Designing a minibinder against a Capnocytophaga DinB-like protein

A tyrosine stood out near the end of the target's last helix, along a face that also carried a glycine and an arginine. The target was a DinB-like domain-containing protein from Capnocytophaga, and its partner was a 68-residue minibinder. All structures and binding outcomes here were computed, and none came from an assay.

Target sequence: MTKTKHFEFLLSIRKNLLTYLDSLTPEQLGYIPTGFSNNIFWNIAHCIAVQQFLCYQLSGNKLLISNDFLEKYNRGTFPQKITPSKEEIKQVKELLLSTANQLQEDYQGRLFNEFPTVKVGLFSIDTIEDAMYVNNMHESRHLGTIVALNYFSSKI

Starting binder: NGLSNAEKMILLFQQIAALNQEIQQLIAEAQKTGAEGDDPEYQKQVAAIEKRLIEVVKQLEALDPVGL

The two are predicted to dock like this:
């Protein structure tokens, strides 16, 4: 498969997200600054959950995350905790890289050779490539929010 | 007029980077002059940039490609 640049960008985003988990305390990761409705940890876990929704659930393939994880962090959710546990942080660190790498492997292995047409937000998704494109836009959007959140969270 | 959602997102990213740089410059200048902390003008300037950061994030949320 020739989507090398797409996976390069996805992995770059995921590695940037990982740096926040490596460098911030659980309290900073779970902090919801005044004027915001979520925190850095939720935004990171949300990127994983929505990637699984767009690429695996919509295509009728088995999720790489638990149903509980999807329900906790999918579209329309909000942080249920202020401070994530060390176990939750470790889980998200592992999933950040593994779900990105597995998507690339599954794409190259032609797991997604049939993809139903689905309307998601403002987009009609007809192919796995559409879902992957929308996902990179979505994760980039959440990275932008994290950069802004980090200014506030780094002060605590 | 006529900017795509991707182009709008790039401009909003650029605004966040610029606002972060501006607030770091204000902090550095306040440290040099000893004005940090309780100086009302410093606090007003920091609060204005912080308000702009919150507004840019709300604009990014409005561009979310997957919606509700």
């Amino acid at each position: 498969m020739t989507k090398t640049k797409h996976f390069e960008f996805l992995l770059s985003i995921r590695k940037n997200l990982l740096t926040y988990l490596d460098s911030l305390t659980p309290e900073q990761l779970g902090y919801i600054p005044t004027g915001f409705s979520n925190n850095i940890f939720w935004n990171i876990a949300h990127c994983i959950a929505v990637q699984q929704f767009l690429c695996y659930q919509l295509s009728g393939n088995k999720l790489l995350i638990s149903n509980d994880f999807l329900e906790k962090y999918n579209r329309g959710t909000f942080p249920q905790k202020i401070t994530p546990s060390k176990e939750e942080i470790k889980q998200v660190k592992e999933l950040l890289l593994s779900t990105a790498n597995q998507l690339q492997e599954d794409y190259q292995g032609r797991l997604f050779n049939e993809f139903p047409t689905v309307k998601v937000g403002l987009f009609s998704i007809d192919t796995i490539e559409d879902a992957m494109y929308v996902n990179n836009m979505h994760e980039s959007r959440h990275l932008g929010t994290i950069v802004a959140l980090n200014y506030f969270s780094s002060k605590i | 007029n006529g900017l795509s959602n991707a182009e709008k997102m790039i401009l909003l990213f650029q605004q966040i980077a610029a606002l972060n740089q501006e607030i770091q410059q204000l902090i550095a200048e306040a440290q040099k002059t000893g004005a940090e902390g309780d100086d009302p003008e410093y606090q007003k300037q920091v609060a204005a940039i912080e308000k702009r950061l919150i507004e840019v994030v709300k604009q990014l949320e409005a561009l979310d490609p997957v919606g509700l």

The binder laid two helices along target R141, G144 and that tyrosine, Y151, while its tail loop reached target F123, H138 and R75. Each mutant was made from the best design so far and compared with it, and only predicted improvements were carried forward.

The first mutant combined N20Y and E50M. In helix 1, N20 grazed target V147 and Y151. In helix 2, E50 lay against target Y151 and F152, hydrogen-bonded to Y151 and formed a salt bridge with K155. The pair was classified as strongly affinity-reducing in the prediction. No reliable pose emerged, and either the added bulk or the lost charge could have been responsible.

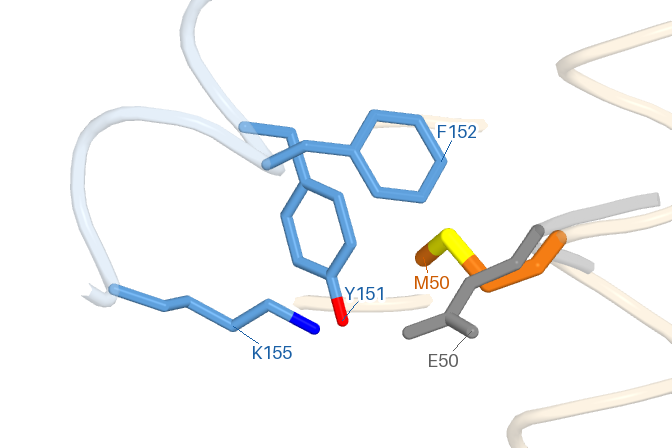
Binder E50M near target Y151, F152 and K155, with the old side chain gray, the new one orange and target residues blue. In every panel, a dashed line is a polar contact in that particular model; the discussion ignores those that don't recur across predictions.

L53V came with D64Q. L53, in helix 2, touched target Y151 and F152, while D64, in the tail, made a salt bridge with target R141 and a hydrogen bond to H142. Compared with the best design so far, these mutations produced far looser predicted binding. The binder could not be placed confidently, perhaps because valine reaches less far and glutamine lacks a charge.

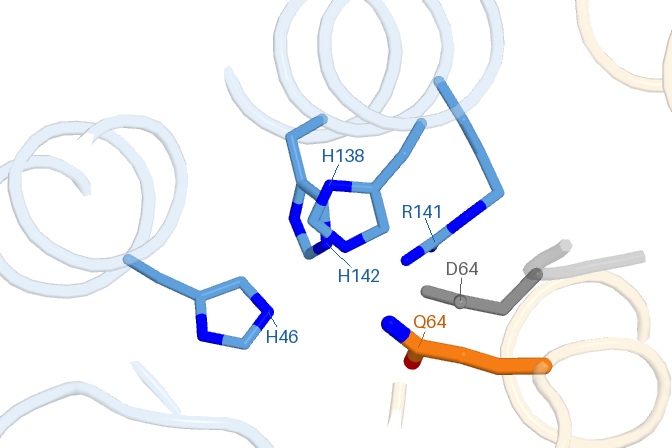
Binder D64Q near target H46, H138, R141 and H142.

L68Q changed the binder's terminal leucine, which brushed target R75. The bottom line was essentially unaffected predicted binding. Q68 settled against target W42, but that contact apparently added little.

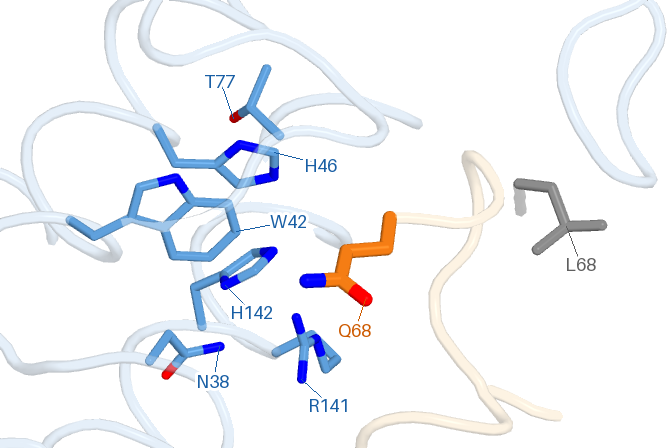
Binder L68Q near target N38, W42 and H46.

F13H and I16S altered helix 1, where F13 covered target S140 and G144, and I16 covered G144, V147 and A148. This variant was modelled as a much weaker binder. H13 met target L143 and G144, while S16 scarcely reached its former partners. Glycine and alanine leave a shallow nonpolar surface that probably suited polar replacements poorly, though neither mutation was tested alone.

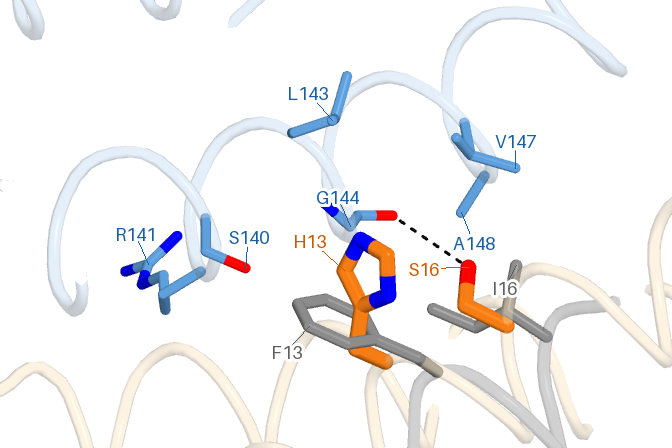
Binder F13H and I16S near target L143, G144, V147 and A148.

E22Q removed a charge from helix 1, at a position with no lasting target contact. The sequence containing it was predicted to bind about as tightly as before. Q22 also stayed clear of the target, which likely explained the indifference.

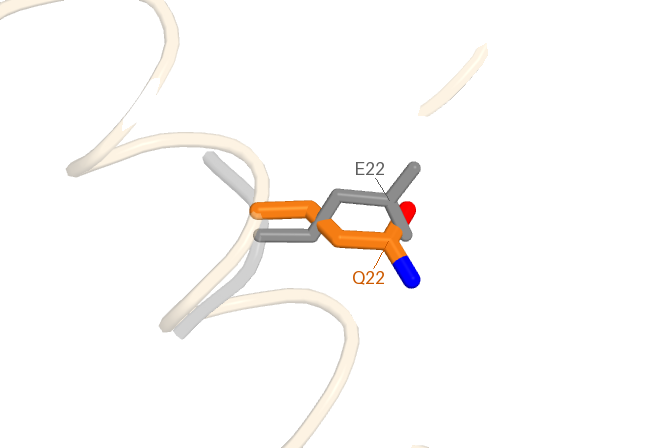
Binder E22Q, with no target residue close enough to draw.

D64L put leucine in place of the aspartate that engaged target R141 and H142. Frankly, the computed result looked like a large step backward. No dependable pose was found. Leucine can make neither the salt bridge nor the hydrogen bond, suggesting that these helped anchor the tail.

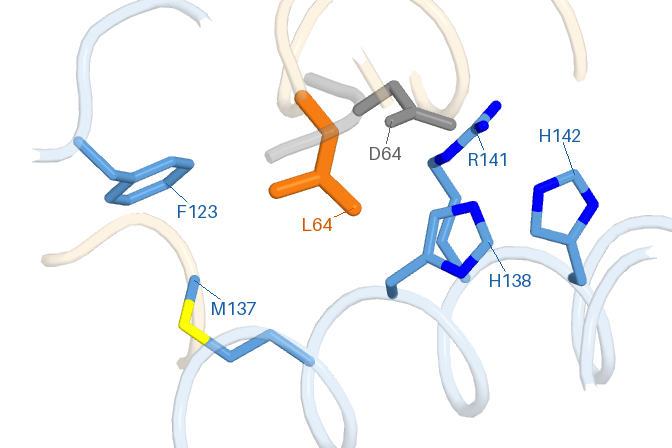
Binder D64L near target H138, R141 and H142.

L60E replaced a helix 2 leucine resting on target R141 and G144. Its predicted classification was affinity-neutral. E60 kept those contacts and hydrogen-bonded to the backbone and side chain of target T145. The new bonds may only have repaid the cost of pulling a carboxylate out of water.

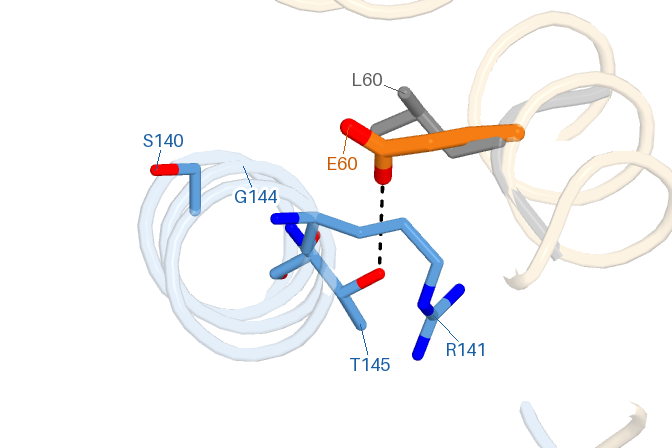
Binder L60E near target R141, G144 and T145.

I23K was paired with E61K. I23, in helix 1, leaned on target Y151, and E61, in helix 2, skimmed target S37 and R141. Against the best design so far, the pair produced far looser modelled binding. The pose was unresolved, but either lysine might have been unwelcome on a face already bearing positive R141 and K155.

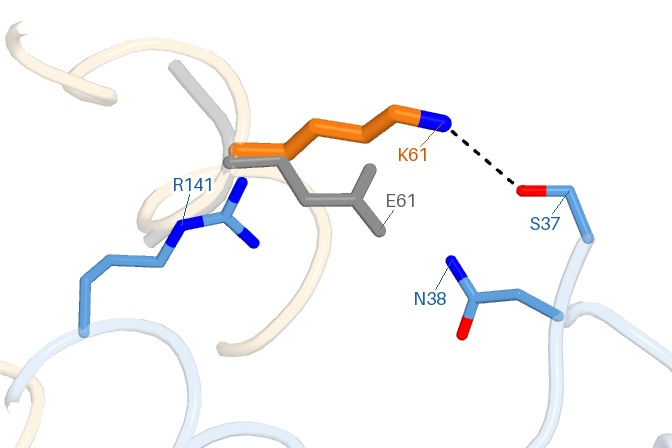
Binder E61K near target S37, N38 and R141.

E50L changed only the glutamate that met target Y151, F152 and K155. The upshot was much poorer predicted binding. With no trustworthy pose to inspect, the likely lesson was that nonpolar packing could not replace this hydrogen bond and salt bridge.

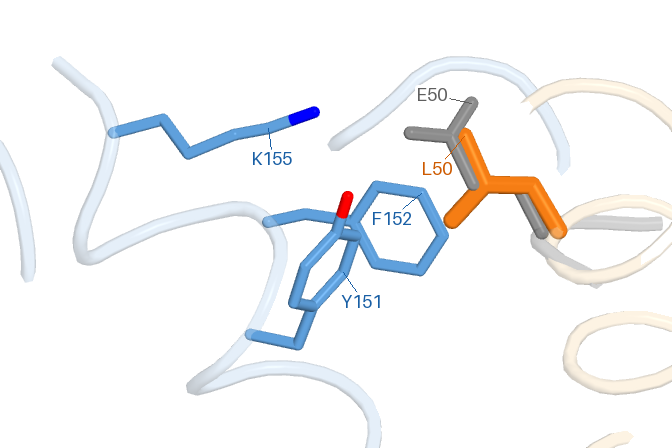
Binder E50L near target Y151, F152 and K155.

L68D put an acid at the tail's tip, where leucine had lightly touched target R75. The variant was about the same as the best design so far in computed binding. D68 hydrogen-bonded to target H46, H138 and H142 and formed a salt bridge with R141. These contacts did not explain the flat result, although ordering and desolvating a chain end may have offset them.

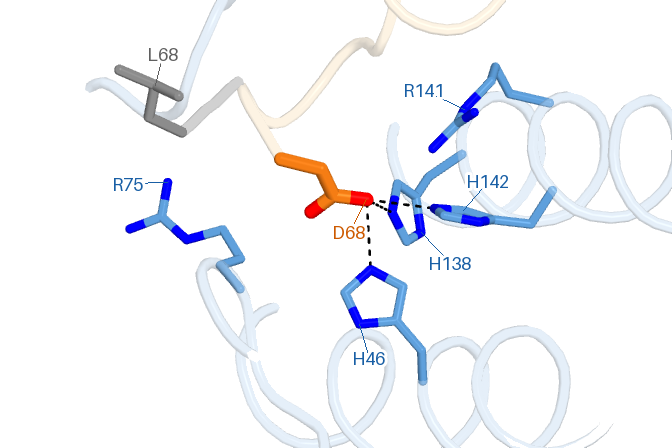
Binder L68D near target H46, H138, R141 and H142.

I16F and L68M changed the isoleucine over target G144, V147 and A148 and the leucine near target R75. This sequence was expected to bind far more loosely. It had no convincing pose. Because position 68 had tolerated other mutations, crowding by F16 was the likelier cause, though unproven.

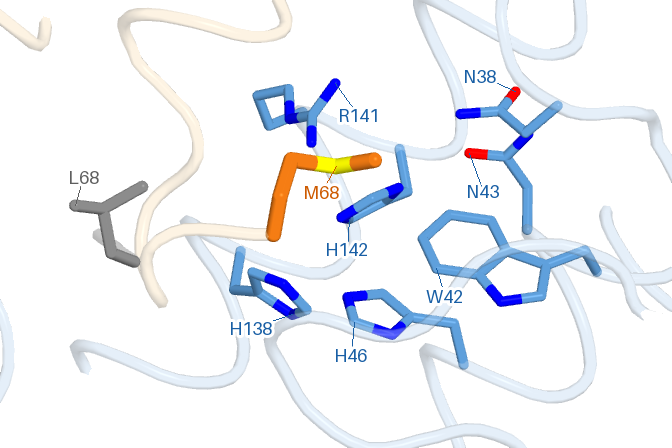
Binder L68M near target W42, H46, R141 and H142.

D64F exchanged the aspartate beside target R141 and H142 for an aromatic residue. In the prediction, this mutant looked like a step backward. F64 packed against target F123, M137, H138 and R141, while binder P65 lost its hold on F123, M137 and H138. The ring perhaps compensated better than leucine had, but it sacrificed the polar bonds and took over its neighbor's surface.

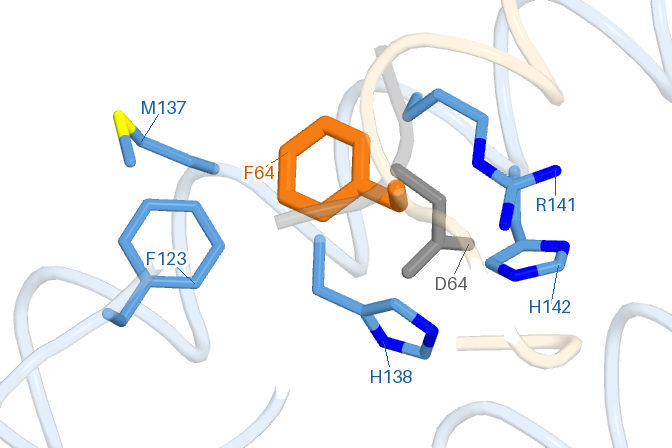
Binder D64F near target F123, M137, H138 and R141.

E50L was next combined with P65I. E50 engaged target Y151, F152 and K155, and the tail's P65 nestled among target F123, V134, M137 and H138. The computed classification was strongly affinity-reducing. No clear pose formed, and since E50L alone had done similar damage, the effect of P65I remained unknown.

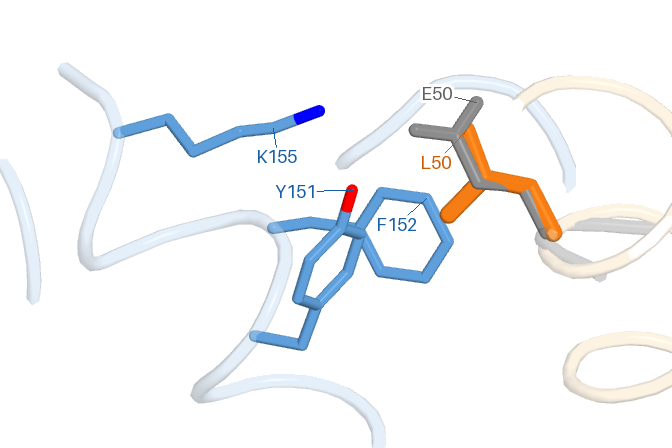
Binder E50L beside target Y151, F152 and K155.

N20V replaced the helix 1 asparagine that only just reached target V147 and Y151. Compared with the best design so far, it produced far tighter predicted binding and was carried forward. V20 packed against target Y151. Nearby contacts shifted too: binder L53 traded target Y151 for A148, and binder I54 gained target F152. A compact nonpolar side chain probably suited the tyrosine ring better than an amide.

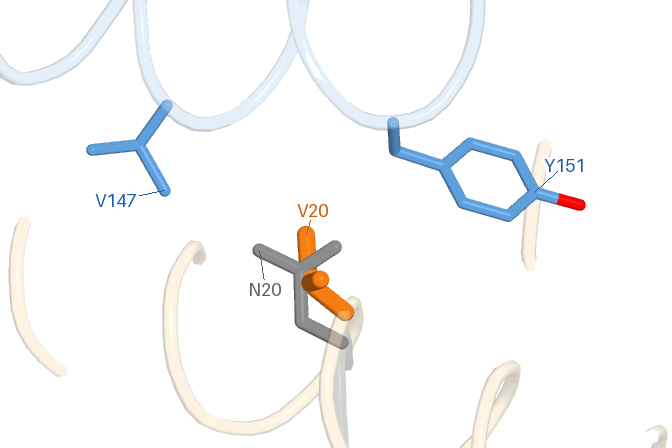
Binder N20V near target V147 and Y151.

L68Q was tried on the V20 design, in which L68 had no persistent target contact. The bottom line was little change in predicted binding. Q68 merely brushed target H46, R75 and G76, consistent with a loosely held chain end.

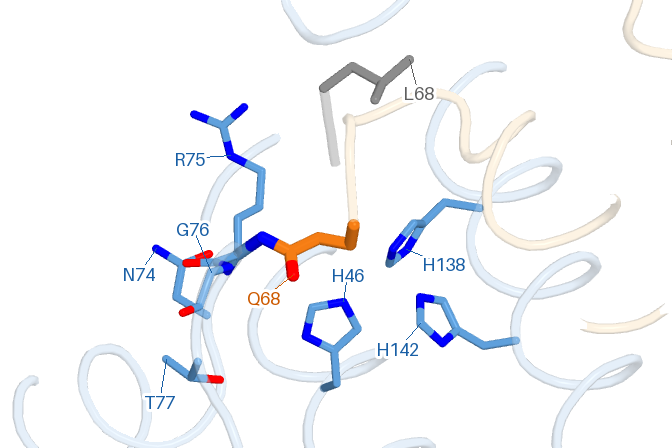
Binder L68Q near target H46, R75 and G76.

F13I and I23A trimmed helix 1, where F13 touched target L143 and G144, and I23 touched target Y151. This variant was a stronger binder in the prediction and became the best design so far. I13 kept G144 and A23 kept Y151, while binder I27 and L53 also gathered around that tyrosine. Smaller side chains may have let the helices settle closer, but neither mutation could be credited separately.

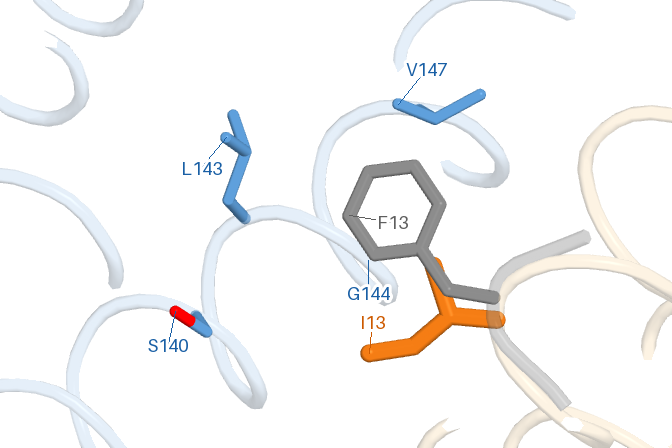
Binder F13I near target S140, L143, G144 and V147.

L68Q was then made in this updated design, where L68 grazed target R75 and G76. The sequence was predicted to bind with roughly unchanged tightness. Q68 made only glancing contact with target H46, R75 and G76, probably too little to matter.

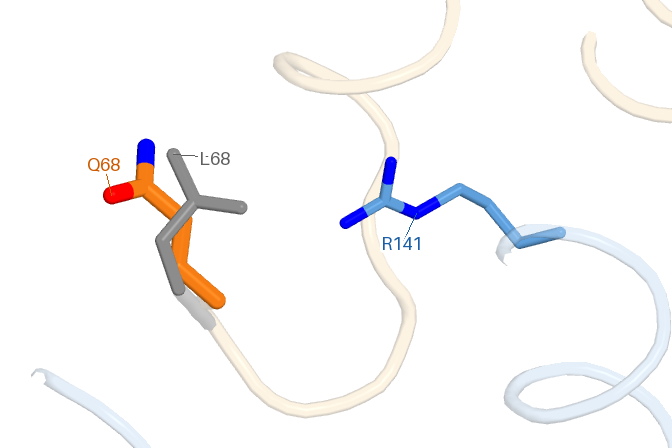
Binder L68Q near target R141.

V20N restored asparagine where valine had rested on target Y151. Honestly, the modelled result looked like a step backward. N20 hydrogen-bonded to the backbone of target V147, but binder I13 lost target G144 and binder I27 lost target Y151. The new bond apparently could not repay the lost packing, and V20 stayed.

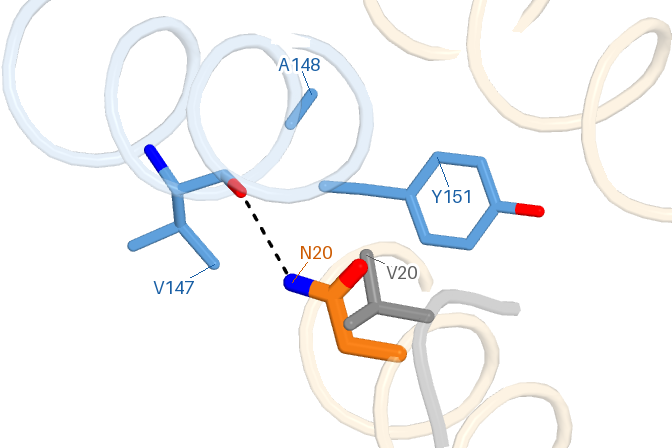
Binder V20N near target V147, A148 and Y151.

The best design overall carried F13I, N20V and I23A. It had a confidently modelled interface and far better predicted binding than the start.

Final binder: NGLSNAEKMILLIQQIAALVQEAQQLIAEAQKTGAEGDDPEYQKQVAAIEKRLIEVVKQLEALDPVGL

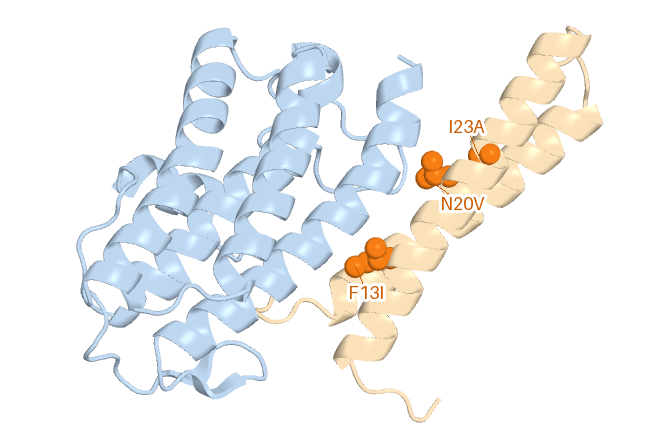
The whole final complex, with the target pale blue, the binder pale orange and side chains that differ from the start as orange spheres.

The predictions favored compact nonpolar side chains along the target helix: binder I13 over target G144, I16 over V147 and A148, and V20, A23, I27 and L53 around Y151. Valine at position 20 had the clearest support. They also favored acids at both ends of this patch, with binder E50 facing target Y151 and K155, and binder D64 facing target R141 and H142. Binder I54 and V57 covered target F36, and binder P65 and V66 packed around target H138, though none of these was tested alone.

The predictions disfavored nonpolar replacements for either acid and asparagine at position 20. Paired mutations also cast suspicion on serine or phenylalanine at 16, histidine at 13 and lysine at 23 or 61. Binder positions 22, 60 and 68 tolerated the single mutations tried, but extra hydrogen bonds there brought no predicted gain.